Student: The most distinctive residue at this site is the target's lone aromatic there, a phenylalanine in a loop beside a mostly helical surface. The target is a bacterial ATP synthase subunit delta: MTNPVTRRYASALSELATEASCFDNVVADLRGMAALLNESPALKTTLTNPGFMRDERKAVLGAVVDKGGLHAISRNFLFLLVDNNRMGVFTEILSSLEALYDEQTGRVRAEVTSASPLDDAALEQLKTHLLSVTGKKEVILETQVDPELIGGIVTRVGDLVFDGSIQTQLRLIRQKLLNQETPAEA

The starting minibinder is: SSEESEEEMKEKRKRKLREFKEKLERLIEELDEEIAQGDGEGNEMRKILKEALIDVIEKVEEELEELD

In silico complex, binder last:
Amino acid sequence: MTNPVTRRYASALSELATEASCFDNVVADLRGMAALLNESPALKTTLTNPGFMRDERKAVLGAVVDKGGLHAISRNFLFLLVDNNRMGVFTEILSSLEALYDEQTGRVRAEVTSASPLDDAALEQLKTHLLSVTGKKEVILETQVDPELIGGIVTRVGDLVFDGSIQTQLRLIRQKLLNQETPAEA
Amino acid sequence: SSEESEEEMKEKRKRKLREFKEKLERLIEELDEEIAQGDGEGNEMRKILKEALIDVIEKVEEELEELD
């Protein structure tokens, strides 16, 4: 559930980044920060835990941002979050920002679960199908493998679920055969 | 007196900086454990973070020397 504070932070940042023509850079920078926090629980704790004073958290953040070469808008935004004790909701803010970014660029994210890794040909066919169904300009596939999945591919786009299971495919084939019961003349 | 207050504030700052340095050193120890158990690209990010934390420690040490 997105609270109004996280939406306001994301909205304000999206407007500033769009006006400055750096929305791509800002999203990339904040994704990089999210990845770093996931890779280092120690850093995450430092920036969110009151065991470090605000000035101390800003010093650590400053060093990290300087090493990463983040865009000035990204850097200033992260400092603002520390100043307002909002680093704890950074992930929610980033999710809201990504939704605004996707809306602006005509993109949609699809979560794809399969029993085994999909090759490039299968991924491209899936992208083409999803573009046709959603009417969007671009589809970003986020793939995962679930060996316990019984056959096929399950794709989730927002609230929509596309189930390409064997059972669904057999039913579609049966429907096609029923629609073509009239014998073709040889 | 004002002289004692100034010396008292200076000692407070030194104590705060030493505590911060100790926290940073513990953070680096935790980070080293993460590096020992991690791999490839994740460790590249962690090593850059470690360099950043060492830079902070150096700045703290410089400030401590100025207060001595």
């Amino acid at each position: 559930m997105t609270n109004p504070v996280t939406r306001r932070y994301a909205s304000a940042l999206s407007e500033l980044a769009t006006e400055a023509s750096c929305f791509d850079n800002v999203v990339a920078d904040l994704r990089g920060m999210a990845a770093l926090l996931n890779e280092s629980p120690a850093l995450k704790t430092t920036l969110t835990n009151p065991g470090f004073m605000r000035d101390e958290r800003k010093a650590v953040l400053g060093a990290v941002v300087d090493k990463g070469g983040l865009h000035a808008i990204s850097r200033n935004f992260l400092f603002l979050l520390v100043d307002n004790n909002r680093m704890g909701v950074f992930t929610e803010i980033l999710s809201s920002l990504e939704a605004l970014y996707d809306e602006q660029t005509g993109r949609v994210r699809a979560e794809v679960t399969s029993a085994s890794p999909l090759d490039d040909a299968a991924l491209e066919q899936l992208k083409t199908h999803l573009l046709s169904v959603t009417g969007k300009k671009e589809v970003i596939l986020e793939t995962q493998v679930d060996p316990e999945l019984i056959g096929g591919i399950v794709t989730r786009v927002g609230d929509l679920v596309f189930d390409g299971s064997i059972q669904t495919q057999l039913r579609l084939i049966r429907q096609k055969l029923l629609n073509q019961e009239t014998p073709a003349e040889a | 007196s004002s002289e004692e207050s100034e010396e008292e504030m200076k000692e407070k700052r030194k104590r705060k900086l030493r505590e911060f340095k100790e926290k940073l050193e513990r953070l680096i120890e935790e980070l080293d454990e993460e590096i020992a158990q991690g791999d490839g690209e994740g460790n590249e990010m962690r090593k850059i973070l470690k360099e950043a934390l060492i830079d902070v420690i150096e700045k703290v040490e410089e400030e401590l020397e100025e207060l001595d």

How does it sit?

Tutor: Binder helix 1 runs past that phenylalanine, the target's F52, and along to its S40 and A42. Helix 2 lies over the target's L36, L43, V60 and K67. All structures and binding outcomes here are computed, not measured.

Student: What happens with R to N at position 46 and V to T at position 56?

Tutor: That variant is less likely to bind, by the model, so the starting design remains the incumbent. Binder R46 forms a salt bridge and a backbone hydrogen bond with target E39, while binder V56 rests on target A59. Asparagine lacks the charge and reach, and threonine adds polarity to a nonpolar contact. Either could matter, and no reliable pose emerges.

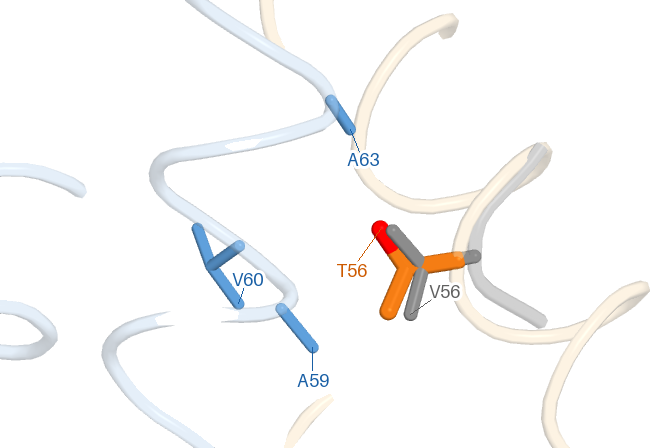
V to T at position 56 near target A59, V60 and A63, with the old side chain gray, the new one orange and target residues blue. Only one of the repeated predictions is pictured each time, with dashes for its possible hydrogen bonds; only those that persist from model to model count as bonds in the text.

Student: And A to P at position 52 with L to H at position 53?

Tutor: The model makes binding less likely and cannot place the binder with confidence. In the incumbent, position 52 fits against target A63 and K67, and position 53 against V60. Proline probably disturbs helix 2, and histidine may be too polar, but their effects are not separated.

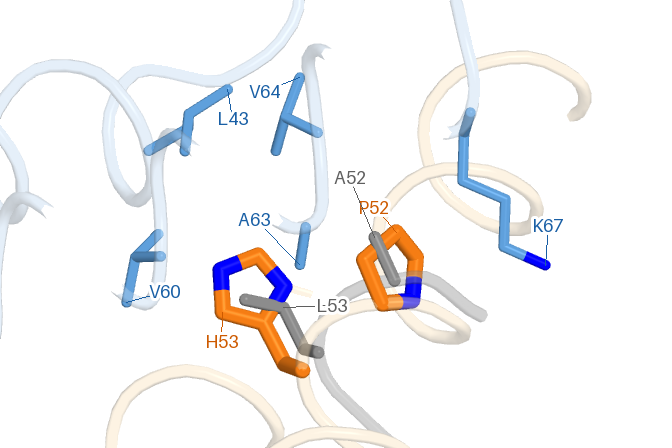
A to P at position 52 and L to H at position 53, with target L43, V60, A63, V64 and K67.

Student: What about F to H at position 20?

Tutor: It is less likely to bind, by the model. Binder F20 spreads across target F52, E56, A59 and V60. Histidine keeps a ring, but a smaller, more polar one, and the pose becomes uncertain. This patch seems to need a broad hydrophobic face.

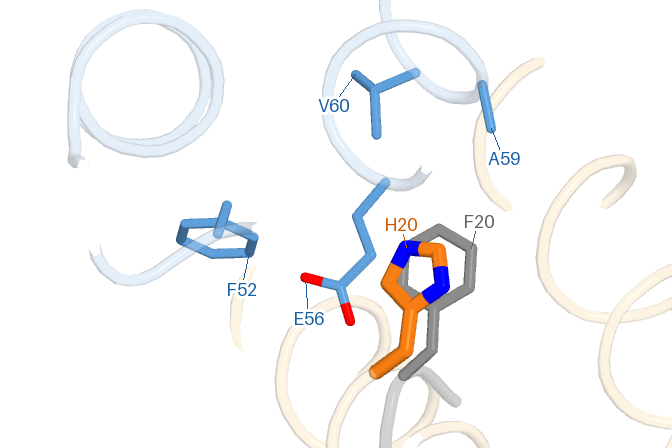
F to H at position 20, with target F52, E56, A59 and V60.

Student: E to D at position 34?

Tutor: Binding is less likely, by the model, with no dependable pose. Binder E34 hydrogen-bonds to target S40 and the backbone of A42. Aspartate has the same charge but is a carbon shorter, so reach may be the issue.

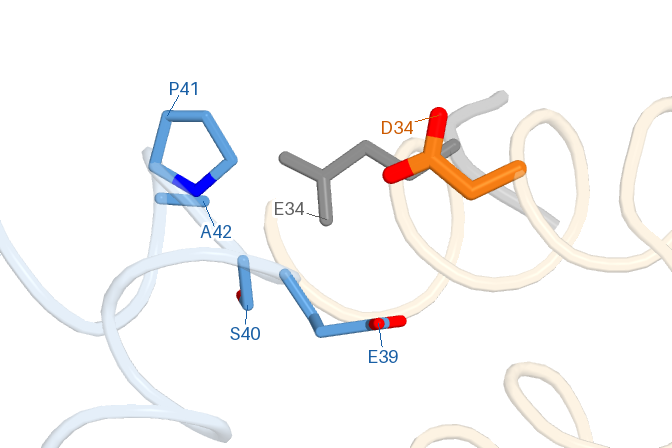
E to D at position 34, with target E39, S40, P41 and A42.

Student: How about L to F at both positions 24 and 53?

Tutor: The model rates this pair less likely to bind. Binder L24 only grazes target F52 and V60, and binder L53 sits against V60. Adding both rings near the same valine might crowd it, though there is no trustworthy pose to check.

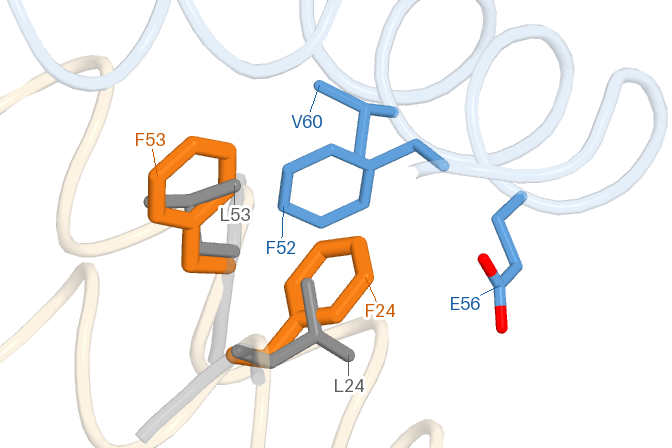
L to F at positions 24 and 53, with target F52, E56 and V60.

Student: Take L to G at position 27, L to N at position 53 and V to F at position 56.

Tutor: Together they leave the binder less likely to bind, by the model, and its placement unclear. The original side chains cover target A42 and T46, V60, and A59, respectively. Glycine removes a side chain, asparagine makes one polar, and phenylalanine enlarges one. Any of these could contribute.

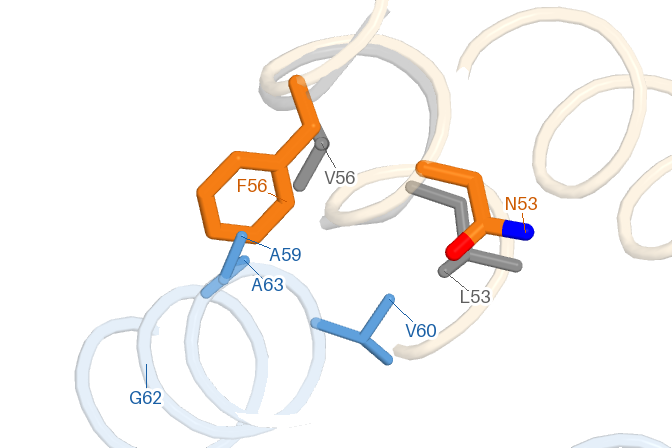
V to F at position 56 and L to N at position 53, laid onto the earlier design's pose, with target A59, V60, G62 and A63.

Student: What does A to D at position 52 do?

Tutor: By the model, it makes binding less likely. The binder's alanine tucks against target A63 and K67. Aspartate might seem a partner for that lysine, but no firm pose results. I suspect the spot is too tight and nonpolar for a carboxylate.

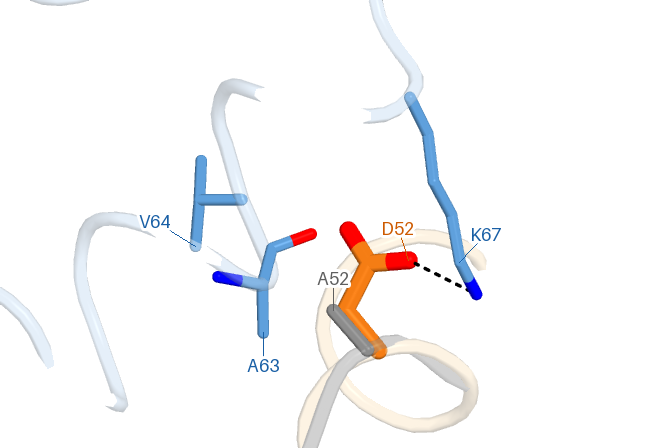
A to D at position 52, with target A63, V64 and K67.

Student: And L to R at position 31?

Tutor: This variant is less likely to bind, by the model. Binder L31 merely brushes target S40, and the variant has no settled pose, so the contacts explain little. A long, charged side chain may fit poorly here.

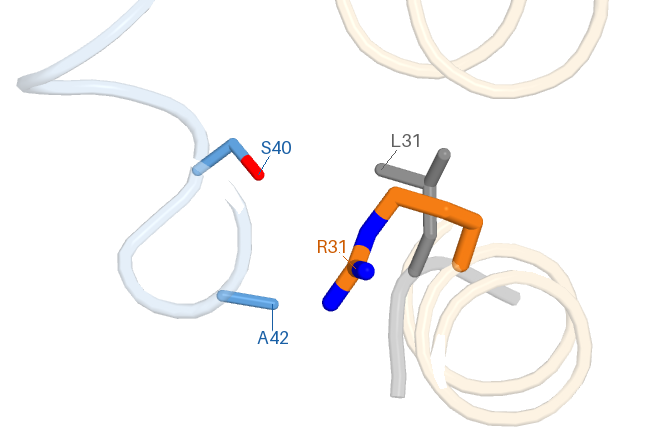
L to R at position 31, with target S40 and A42.

Student: What about I to F at position 48 with L to F at position 53?

Tutor: This one is more likely to bind, by the model, and becomes the incumbent. Binder I48 reaches only target K67, whereas F48 also covers L36, V64 and G68. Binder F53 keeps target V60 and adds A42. Elsewhere, binder R13 gains a salt bridge to target D55, and binder E51 meets K67. Binder L27 loses target T46, and E34 loses its bond to the A42 backbone.

The wider hydrophobic coverage plausibly helps. F53 also appears in the unfavorable pair with F24, so its partner seems to matter, and neither mutation gets sole credit.

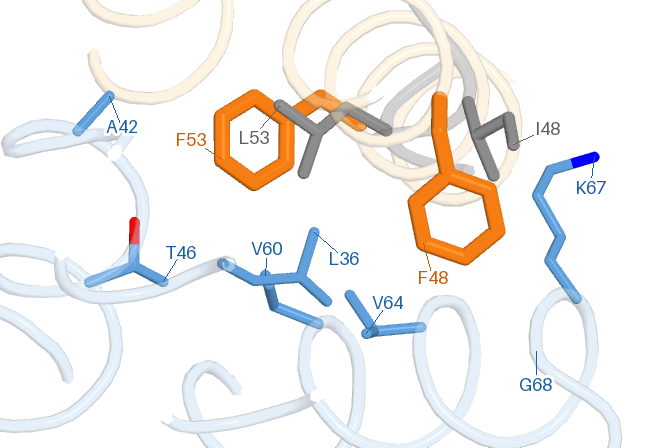
I to F at position 48 and L to F at position 53, with target L36, A42, T46, V60, V64, K67 and G68.

Student: D to S at position 68?

Tutor: It is about as likely to bind as the incumbent, by the model, and is not kept. Neither side chain makes lasting contact with the target from this loop position at the binder's end.

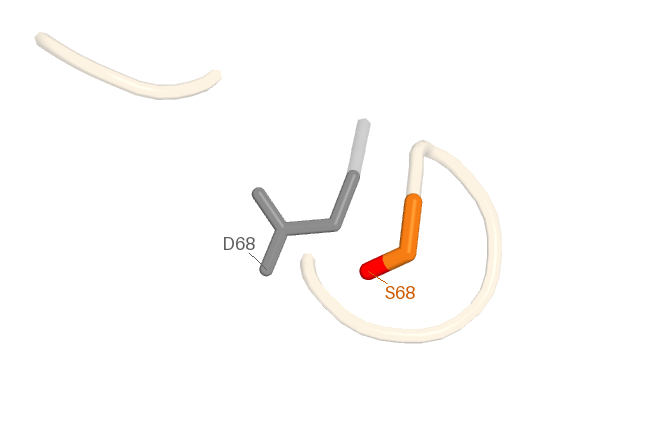
D to S at position 68, with no target residue near enough to draw.

Student: How does K to R at position 23 fare?

Tutor: The model finds it less likely to bind. Binder K23 lies against target F52, hydrogen-bonds to the G51 backbone and forms a salt bridge with E56. Arginine keeps only the F52 contact. The charge is unchanged, so lysine's compact tip probably suits the geometry better than arginine's broad, flat one.

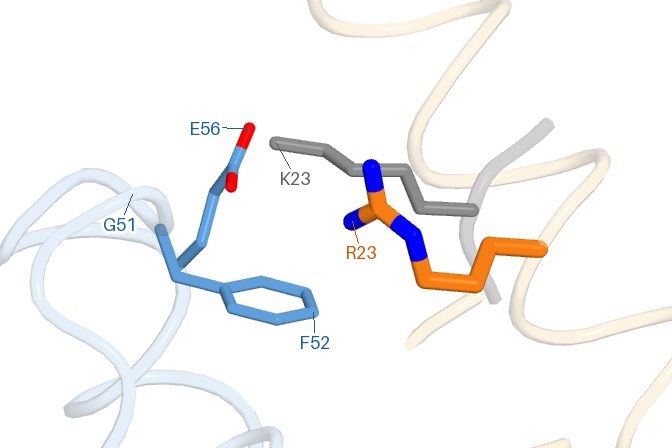
K to R at position 23, with target G51, F52 and E56.

Student: And E to K at position 30 with E to N at position 34?

Tutor: Binding becomes less likely, by the model, and the pose is unresolved. In the incumbent, binder E30 only skims target A42, and E34 skims E39 and P41. Such light contacts do not explain the result, though the shift in charge or the shorter reach at 34 might.

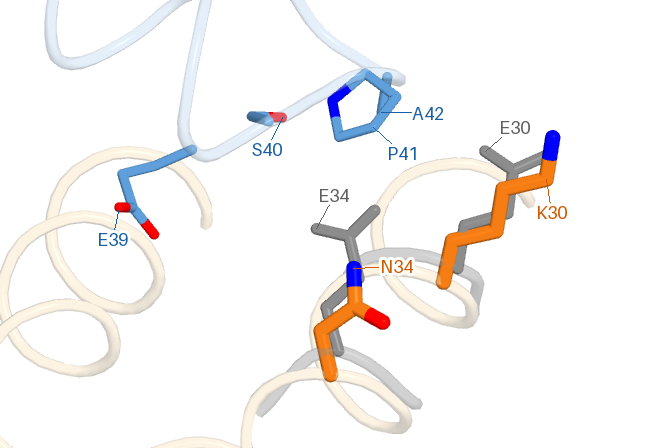
E to K at position 30 and E to N at position 34, with target E39, S40, P41 and A42.

Student: Consider F to L at position 48, E to P at position 51 and D to N at position 55.

Tutor: That variant is far less likely to bind, by the model, with no credible pose. All these binder positions meet target K67. Leucine shrinks the side chain that also covers target L36, V64 and G68, proline can distort the helix, and asparagine gives up the charge behind binder D55's salt bridge. The blame cannot be divided.

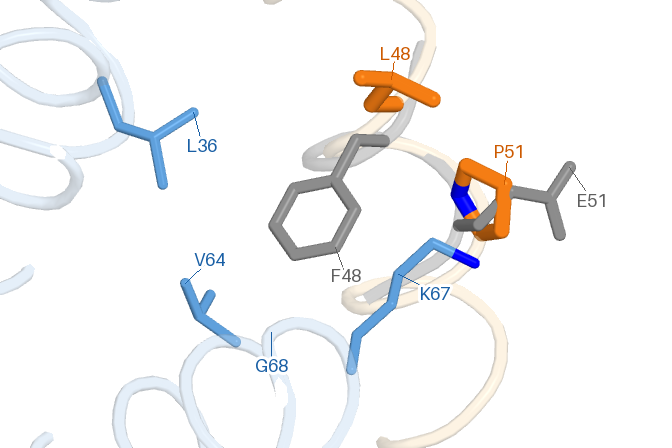
F to L at position 48 and E to P at position 51, with target L36, V64, K67 and G68.

Student: What of L to D at position 27, L to I at position 49 and A to Q at position 52?

Tutor: The model judges it less likely to bind. Binder D27 keeps target A42 but loses F52. Binder I49 retains L36 and L43 and adds S40, while Q52 holds A63 and V64 but loses K67. Binder R13 switches its salt bridge from target D55 to E56, and K23 loses its bonds to G51 and E56. That last loss echoes the arginine variant and may contribute here too.

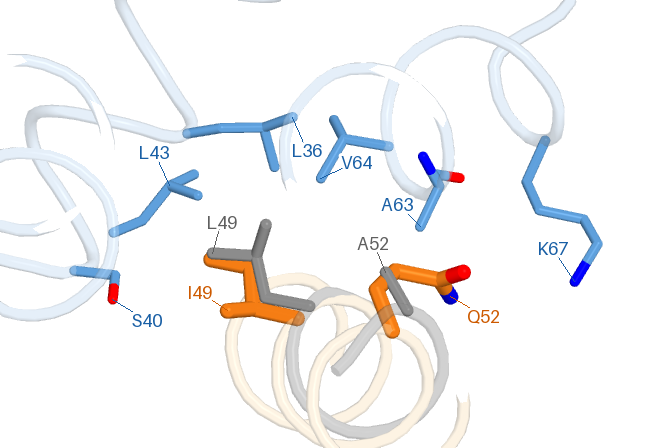
L to I at position 49 and A to Q at position 52, with target L36, S40, L43, A63, V64 and K67.

Student: K to D at position 23 with A to W at position 52?

Tutor: By the model, this pair is far less likely to bind, and no convincing pose appears. Aspartate puts a negative charge where the binder's lysine pairs with target E56. Tryptophan needs much more room than alanine takes against target A63, V64 and K67. Repulsion and crowding are both plausible.

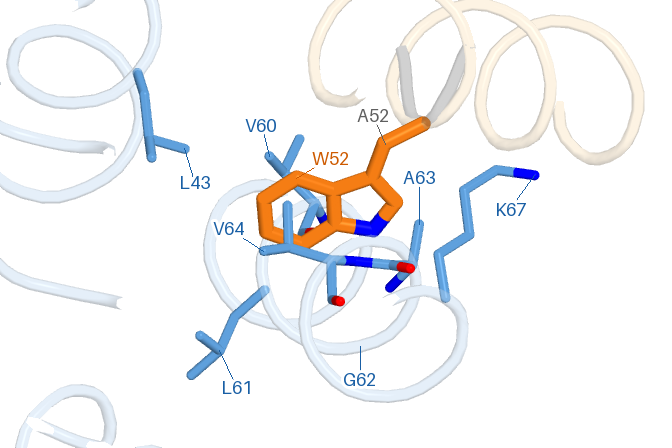
A to W at position 52, laid onto the earlier design's pose, with target L43, V60, L61, G62, A63, V64 and K67.

Student: What about E to Q at position 30?

Tutor: It is more likely to bind, by the model, and takes over as the incumbent. Where the glutamate hardly reaches target A42, glutamine settles against it. Binder L31 also gains A42, E34 gains P41, and L49 gains V64. A neutral side chain of similar size probably sits more easily beside the target's alanine.

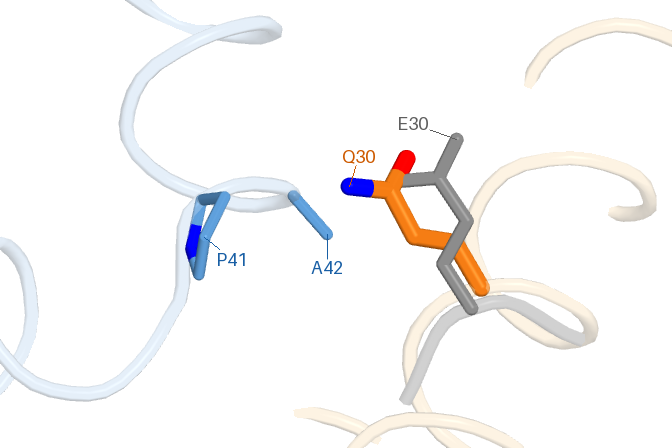
E to Q at position 30, with target P41 and A42.

Student: And E to G at position 29, L to M at position 31 and F to V at position 53?

Tutor: This variant is far more likely to bind, by the model, and is carried forward. Position 29 has no persistent target contact either way. Binder M31 only grazes target S40 and A42, where leucine rests on A42. Binder V53 just brushes L43, where phenylalanine covers A42, L43 and V60.

Elsewhere, binder L27 gains target L43 and loses F52, E34 trades P41 for S40, and R46 comes to lie against E39. A smaller residue at 53 may let its neighbors settle, but the contacts do not explain so large a gain, and no mutation is isolated.

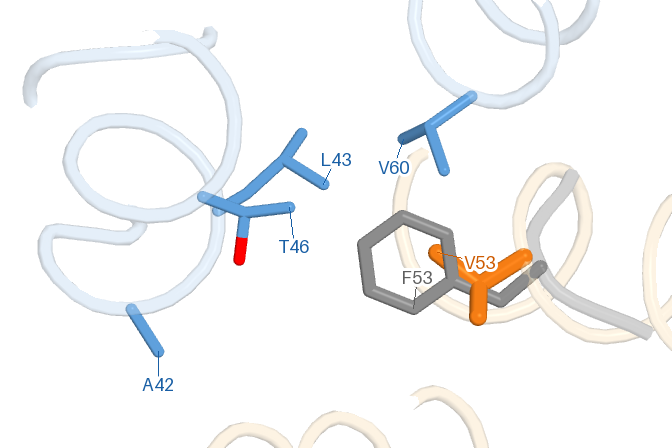
F to V at position 53, with target A42, L43, T46 and V60.

Student: Which design is best overall?

Tutor: That last variant, which has a confidently predicted interface and is far more likely to bind than the start, by the model. It carries G29, Q30, M31, F48 and V53: SSEESEEEMKEKRKRKLREFKEKLERLIGQMDEEIAQGDGEGNEMRKFLKEAVIDVIEKVEEELEELD

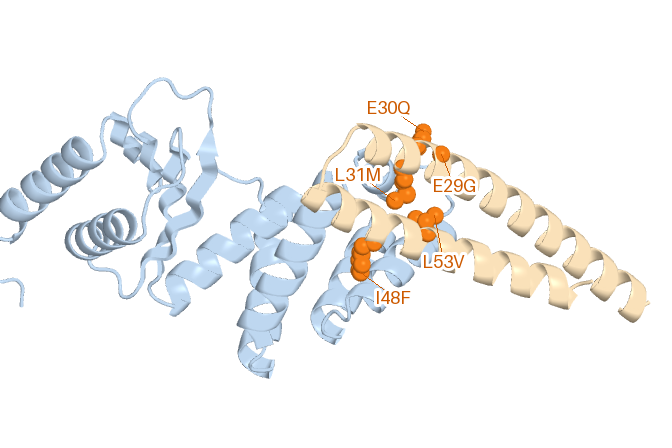
The final complex, with the target pale blue, the binder pale orange and side chains that differ from the start as orange spheres.

Student: So what does this target want from a binder?

Tutor: On helix 1, the predictions favor phenylalanine at 20 over target F52 and V60, and lysine at 23 to reach G51 and E56. They prefer neutral glutamine at 30 beside target A42, and full-length glutamate at 34 for S40 and the A42 backbone. On helix 2, they favor little alanine at 52 against target A63 and V64.

With less certainty, since these positions change only in combination, they favor hydrophobic side chains at 27, 49 and 56, and phenylalanine at 48 over target L36 and K67. The same holds for arginine at 46 facing target E39, and aspartate at 55 facing K67. Position 53 accepts nonpolar residues of different sizes, depending on context.

The predictions argue against histidine at 20, arginine at 23 or 31, and aspartate at 34 or 52. More tentatively, they disfavor prolines within helix 2, bulk at 52 and polar residues at 27 or 53.